The starting design is a nanobody modelled against prophage P1 protein 9, a Cro/CI family transcription regulator from Lactiplantibacillus.

Target: MRHWLKEWRDINGLTQKKAAEFLDMPETTLASYEQGHRTPSVGRAKKMAVRMNDISKKKRVKWTYFFEDKVHNTSK

Starting nanobody: DVQLQASGGGSVQAGGSLRLSCVASQNTSTFYTVGWYRQVPGSQRERVALIGGSAALYAGSVEGRFTISRDNAKNSIYLQMNNLKPEDSAVYYCRALTLNEYWGQGTQVTVSS

Here is the predicted structure of the unmutated complex.
């Protein structure tokens, strides 16, 4: 479960559907990334991070968060 | 380098409409985000509308009145501004983001009551 990804969309007032559209992917794909069932490629993760950071007010996203285990879960 | 040319500003009565255009020197489909920002003298530049992927995001103050669009065949980004209010008066800037940030020169919008 990548809680940091759901937090990012909640802070920015985005539904999962709207966030998936913004990130240029199907909603089921974003859901799978949030749940931790799939991991994006490095190239996709980098593009996602750039787009996410363009609207992020405080919380910066590093593309490496997709590949880090448990460090960025919401319980932190 | 990406160059952006903004146009379409002008003077209009409250309730009127304007359409801003921004022509990019390269294919707009390669941009991660594209958008319009505005600035009133003495204030910081604020985001008005942004396209990422297939989503358009709007500032609350313009939602329902402004529409951002992109025409990749013309390398262009548009802002249709309807039901304009005096508080919409500002210099409007188009912006594109890749790994770098690119800005157009501003175009003045003036809405009189």
């Amino acid at each position: 479960m990548r809680h940091w990804l759901k937090e990012w969309r909640d802070i920015n007032g985005l539904t999962q559907k709207k966030a998936a559209e913004f990130l240029d992917m199907p909603e089921t794909t974003l859901a799978s990334y949030e749940q931790g069932h799939r991991t994006p490629s490095v190239g996709r993760a980098k593009k996602m991070a750039v787009r996410m950071n363009d609207i992020s007010k405080k919380k910066r996203v590093k593309w490496t968060y997709f590949f880090e285990d448990k460090v960025h879960n919401t319980s932190k | 380098d990406v160059q952006l040319q903004a146009s379409g500003g002008g003077s209009v009565q409250a309730g009127g409409s304007l359409r801003l255009s921004c022509v990019a020197s390269q294919n707009t489909s390669t941009f991660y985000t594209v958008g319009w920002y505005r600035q009133v003298p003495g204030s910081q530049r604020e985001r008005v509308a942004l396209i990422g992927g297939s989503a358009a995001l709007y500032a609350g103050s313009v939602e329902g009145r402004f529409t951002i669009s992109r025409d990749n065949a013309k390398n262009s980004i548009y802002l249709q501004m309807n039901n304009l209010k005096p508080e919409d008066s500002a210099v409007y800037y188009c912006r594109a983001l890749t790994l770098n940030e690119y800005w157009g020169q501003g175009t003045q919008v003036t809405v009189s009551s």

Numbering is sequential along each chain and follows no antibody scheme. The binder's CDR2 lies against target Lys18, Glu21, Phe22 and Ile55, with framework Arg47 also reaching Ile55. CDR1 and CDR3 cover the helical stretch from target Lys47 to Asp54. Every structure and effect here is a computed prediction, and none has been confirmed by experiment.

## Mutant 1: A56T

Binder Ala56, in CDR2, hydrogen-bonds to target Lys18 through its backbone. With threonine there, the design is predicted to bind worse. That bond survives and binder Tyr32 gains packing on target Arg51, but the backbone bond from binder Gly53 to target Phe22 disappears. The branched side chain may nudge the loop out of position.

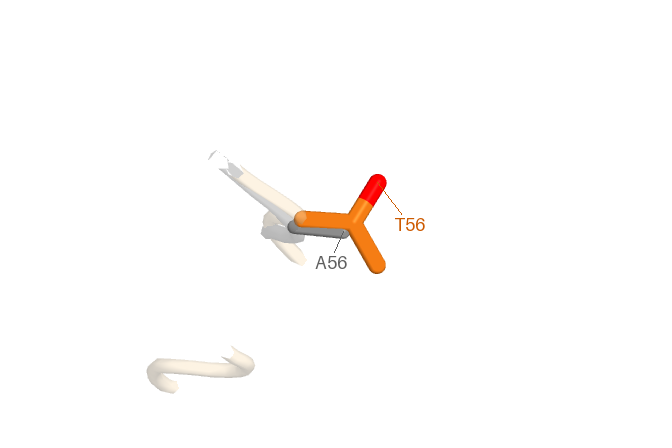
A56T, with no target residue near enough to draw; close-ups show old side chains in gray, new ones in orange and target residues in blue. Here and below, any dashes link polar atoms that lie close in one sampled model; the text follows the consensus of the predictions, so the two can differ.

## Mutant 2: T33A+G53L

Binder Thr33, in CDR1, packs on target Phe22 and Asp54 and hydrogen-bonds to the latter, while Gly53 pairs its backbone with that of Phe22. Together the swaps are predicted to diminish binding sharply, and no reliable pose emerges. Losing the hydroxyl or crowding the loop with leucine could each be responsible.

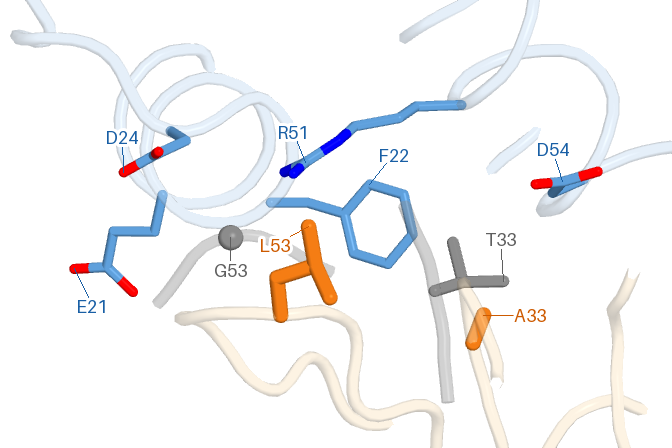
T33A+G53L beside target Glu21, Phe22, Asp24, Arg51 and Asp54.

## Mutant 3: Y32E+G53S

Binder Tyr32, in CDR1, rests on target Lys47 and Val50, and its backbone bonds to Arg51. The other swap again replaces the glycine at target Phe22. This pair is expected to reduce affinity greatly, leaving the docking uncertain. Glutamate might seem suited to these basic neighbors, but it gives up the ring's broad surface. The serine may also contribute.

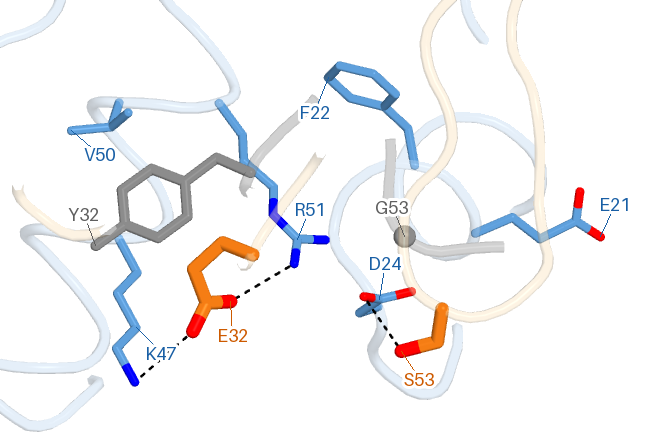
Y32E+G53S near target Glu21, Phe22, Lys47, Val50 and Arg51.

## Mutant 4: V34I

Binder Val34, in CDR1, has no stable contact with the target. Isoleucine is predicted to boost binding, so V34I joins the working design. It makes no stable contact either, but binder Tyr32 now packs on target Arg51, while binder Leu50 eases off target Phe22. The benefit is probably indirect, perhaps through fuller packing beneath CDR1.

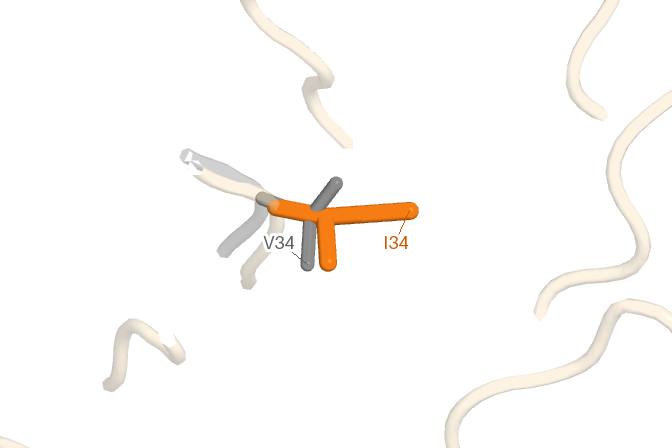
V34I, with no target residue close enough to show.

## Mutant 5: L50F

Binder Leu50, in CDR2, now only grazes target Phe22, Asp54 and Ile55. The phenylalanine version is predicted to bind worse than the working design. The ring packs on target Ile55, but binder Leu57 loses its hold on that residue, so one contact seems to displace another.

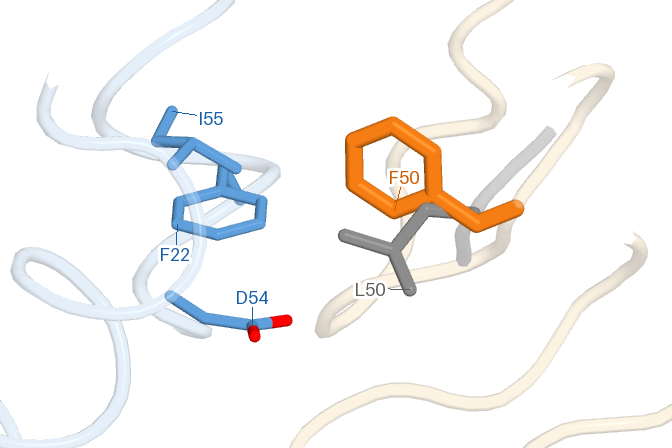
L50F next to target Phe22, Asp54 and Ile55.

## Mutant 6: Y32F+L97I

Binder Tyr32 covers target Lys47, Val50 and Arg51, and Leu97, in CDR3, leans on target Asp54. These conservative swaps are predicted to diminish binding severely. The model cannot place the binder with confidence, and the missing hydroxyl cannot be separated from the altered branching as a cause.

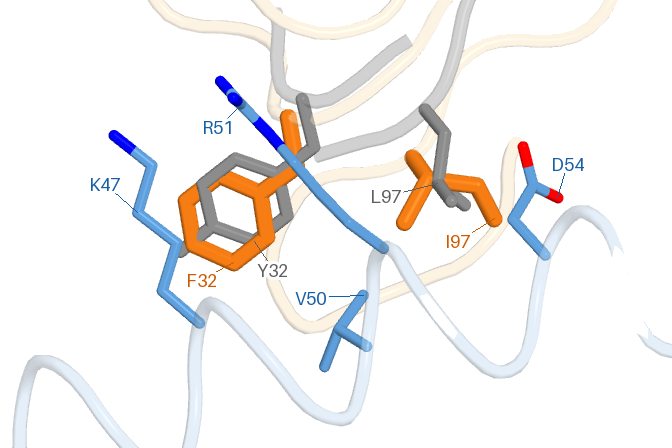
Y32F+L97I with target Lys47, Val50, Arg51 and Asp54.

## Mutant 7: F31L+S54G

Binder Phe31, in CDR1, brushes target Arg51, and Ser54, in CDR2, shares a backbone bond with target Glu21. The mutant is predicted to bind much worse. Both contacts persist, but Tyr32 stops packing on target Arg51, Thr33 shifts from target Phe22 to Arg51, and Leu50 settles on target Phe22 and Asp54. Either the smaller leucine or the flexible glycine may have reseated the loops.

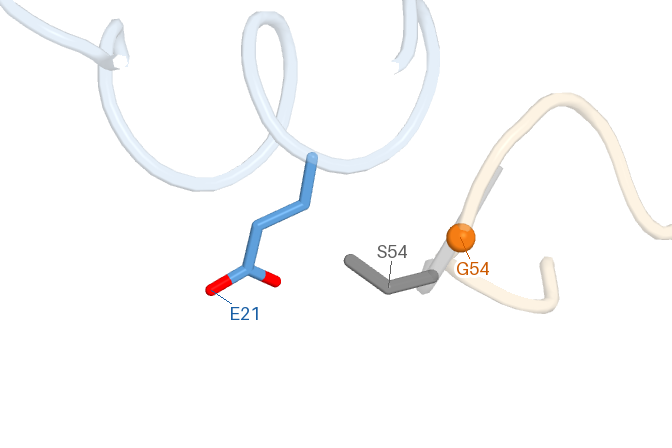
S54G opposite target Glu21.

## Mutant 8: A55I

Binder Ala55, in CDR2, nestles against target Lys18, Glu21 and Phe22. Isoleucine is expected to reduce affinity. It touches the same residues, and Leu50 gains packing on target Ile55, but Ala56 loses its backbone bond to target Lys18. Extra bulk probably props the loop away.

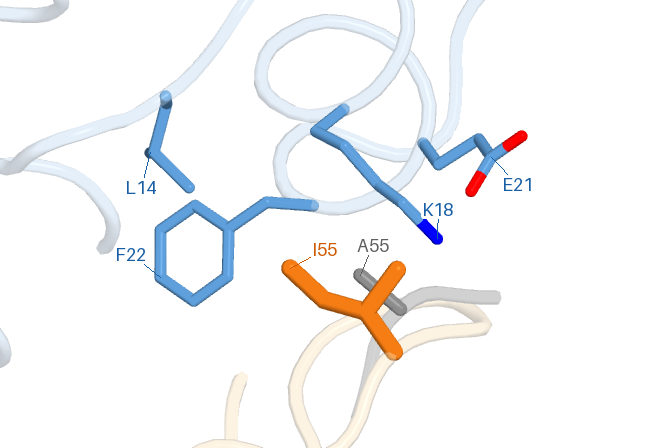
A55I among target Leu14, Lys18, Glu21 and Phe22.

## Mutant 9: Y32H

Here only binder Tyr32 changes, at its seat on target Lys47, Val50 and Arg51. Histidine is predicted to bind far worse, with no dependable pose. A smaller, more polar ring probably covers valine and the long lysine and arginine stems poorly.

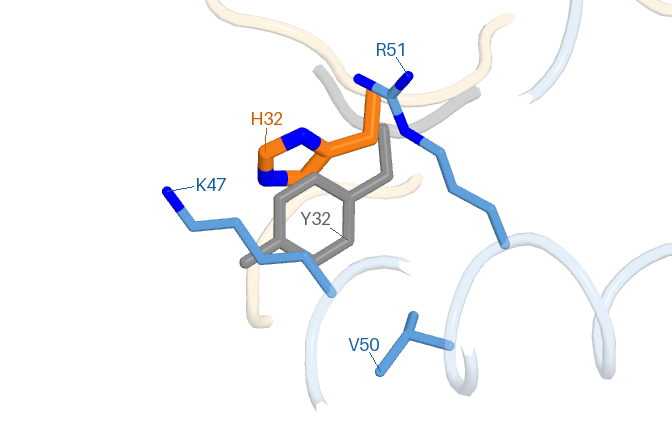
Y32H laid onto the earlier design's pose, beside target Lys47, Val50 and Arg51.

## Mutant 10: T28I

Binder Thr28, in CDR1, makes no lasting target contact. Isoleucine leaves predicted binding about the same and is not kept. It too stays clear of the target, so its added hydrophobic surface goes unused.

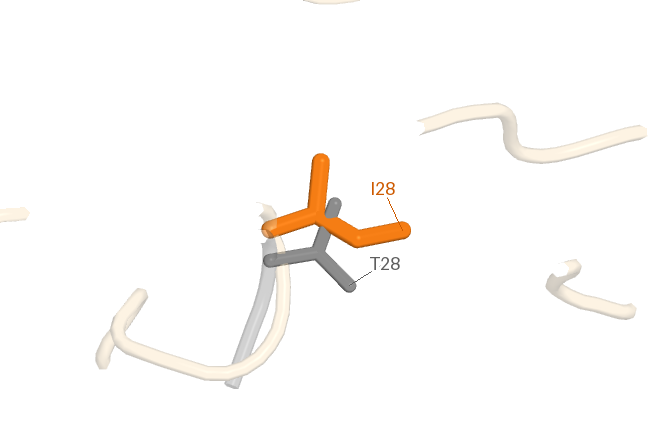
T28I, with no target residue in drawing range.

## Mutant 11: L99D

Binder Leu99, in CDR3, also lies outside the interface. Expected affinity is essentially unchanged with aspartate, and the working design keeps leucine. The new charge finds no steady partner on the target.

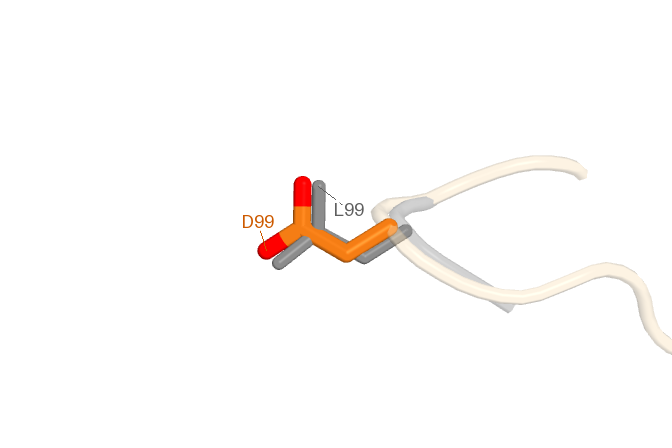
L99D, with no target residue near enough to appear.

## Mutant 12: T33V

Binder Thr33 packs between target Phe22 and Asp54, hydrogen-bonding to the aspartate. Valine is predicted to diminish binding drastically, and the pose becomes unreliable. Since it keeps the shape but replaces the hydroxyl with a methyl, the hydrogen bond is probably what matters.

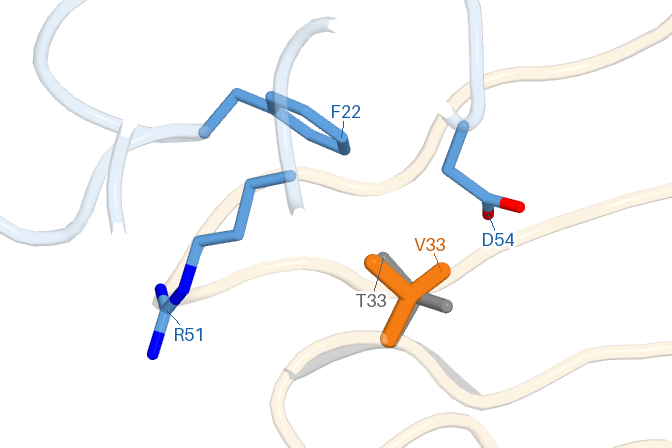
T33V near target Phe22, Arg51 and Asp54.

## Mutant 13: Y32R+S54T

This mutant replaces binder Tyr32, on target Lys47, Val50 and Arg51, and Ser54, backbone-bonded to target Glu21. It is predicted to bind much worse and yields no trustworthy pose. Arginine brings positive charge to an already basic patch, though the branched threonine could share the blame.

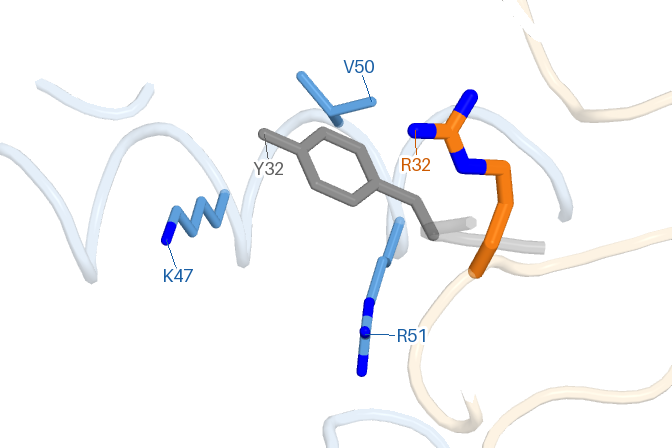
Y32R overlaid on the earlier design's pose, with target Lys47, Val50 and Arg51.

## Mutant 14: T98S

Binder Thr98, in CDR3, just skims target Val50. With serine the design is predicted to bind about equally well, and the swap is not carried forward. The faint contact remains, suggesting that the methyl contributes little.

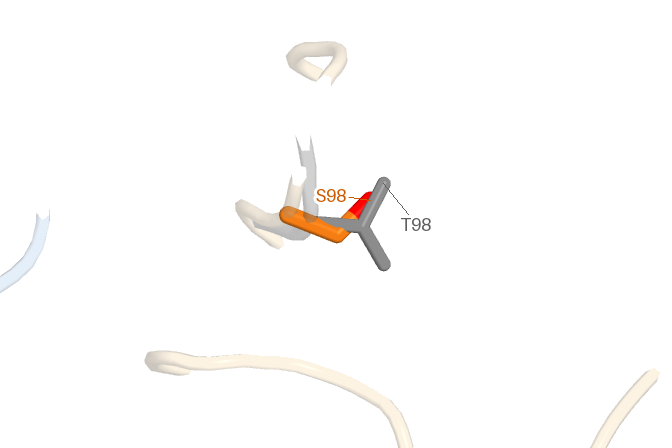
T98S, with no target residue close enough to draw.

## Mutant 15: L50F+S54D

Binder Leu50 lightly touches target Phe22, Asp54 and Ile55, and Ser54 bonds to the backbone of target Glu21. The combination is expected to reduce affinity steeply. Phe50 packs on target Ile55 and binder Arg47 gains a salt bridge to target Asp54, but Tyr32 slips off target Lys47. The new aspartate keeps the backbone bond yet sits near target Asp24. Repulsion there may explain why this fares worse than L50F alone.

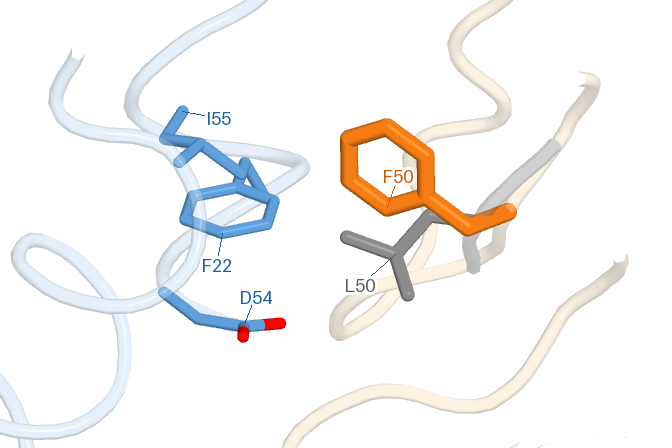
L50F alongside target Phe22, Asp54 and Ile55.

## Mutant 16: L50F+L57F

The same Leu50 swap is paired with one at binder Leu57, which lies on target Lys18, Phe22 and Ile55. This mutant is predicted to bind far better and becomes the working design. Phe57 retains those contacts and reaches target Leu14, Phe50 packs on target Ile55, and Arg47 forms the salt bridge to target Asp54.

The larger ring at 57 probably fills this hydrophobic patch more completely. Since L50F alone is unfavorable, adding L57F makes the difference, but whether it needs Phe50 is untested.

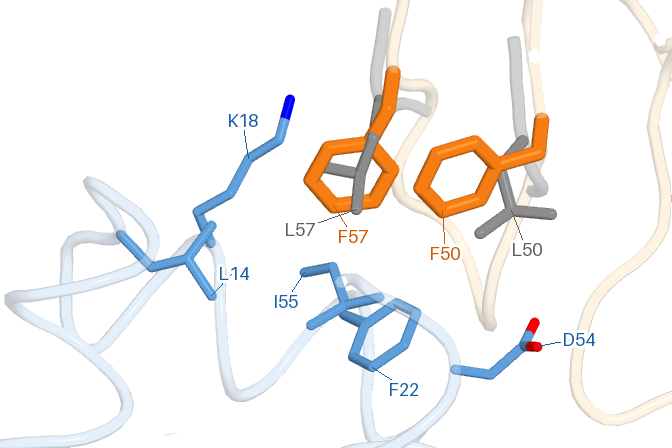
L50F+L57F against target Leu14, Lys18, Phe22, Asp54 and Ile55.

## Mutant 17: Y32R+L97F

Binder Tyr32 still covers target Lys47, Val50 and Arg51, and Leu97 rests on target Asp54. Swapping both is predicted to diminish binding heavily. Phe97 keeps the Asp54 contact, and Arg32 forms a salt bridge to that aspartate but leaves Lys47 and lies close to the like-charged Arg51. Binder Arg47 trades its bonds with target Asp54 for ones to Asn12 and the Ile55 backbone, and Phe50 takes Thr33's place on target Phe22. The new bridge apparently cannot offset the repulsion and rearrangement, though either swap may contribute.

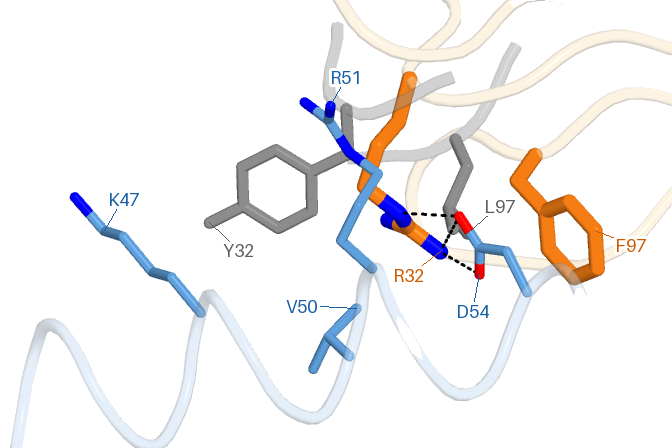
Y32R+L97F facing target Lys47, Val50, Arg51 and Asp54.

## What the target wants

The best design is mutant 16, carrying V34I+L50F+L57F. It is predicted to bind far better than the start, with a confidently modelled interface.

Final nanobody: DVQLQASGGGSVQAGGSLRLSCVASQNTSTFYTIGWYRQVPGSQRERVAFIGGSAAFYAGSVEGRFTISRDNAKNSIYLQMNNLKPEDSAVYYCRALTLNEYWGQGTQVTVSS

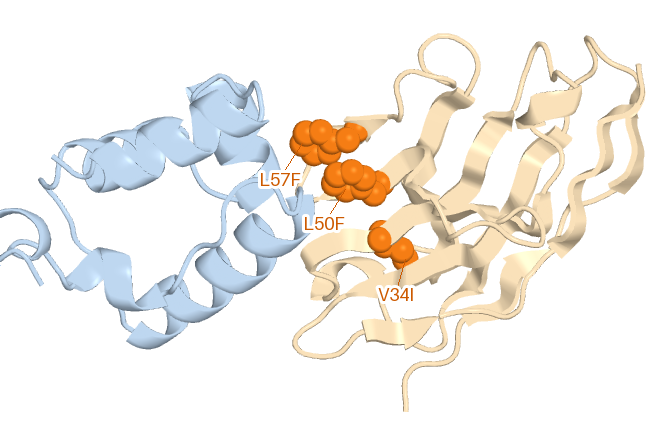
The final complex, with the target pale blue, the binder pale orange and side chains that differ from the start as orange spheres.

The predictions favor aromatic coverage of target Leu14, Lys18, Phe22 and Ile55 by binder Phe57 together with Phe50. Target Asp54 is the polar anchor, taking a hydrogen bond from Thr33 and salt bridges from Arg47 and Arg95, with Leu97 packed alongside. Tyrosine at binder position 32 suits target Lys47, Val50 and Arg51, as every mutant replacing it fares far worse. Isoleucine at 34 appears to help indirectly.

In CDR2 the predictions favor keeping the small Gly53, Ser54, Ala55 and Ala56, which let the backbone approach target Lys18, Glu21 and Phe22, although positions 53 and 54 were only changed in pairs with other sites. The swaps tried at binder positions 28, 98 and 99 make little difference. Avoid bulk at binder 55 and 56, loss of the Thr33 hydroxyl, and probably acidic side chains near target Asp24 or basic ones near target Arg51.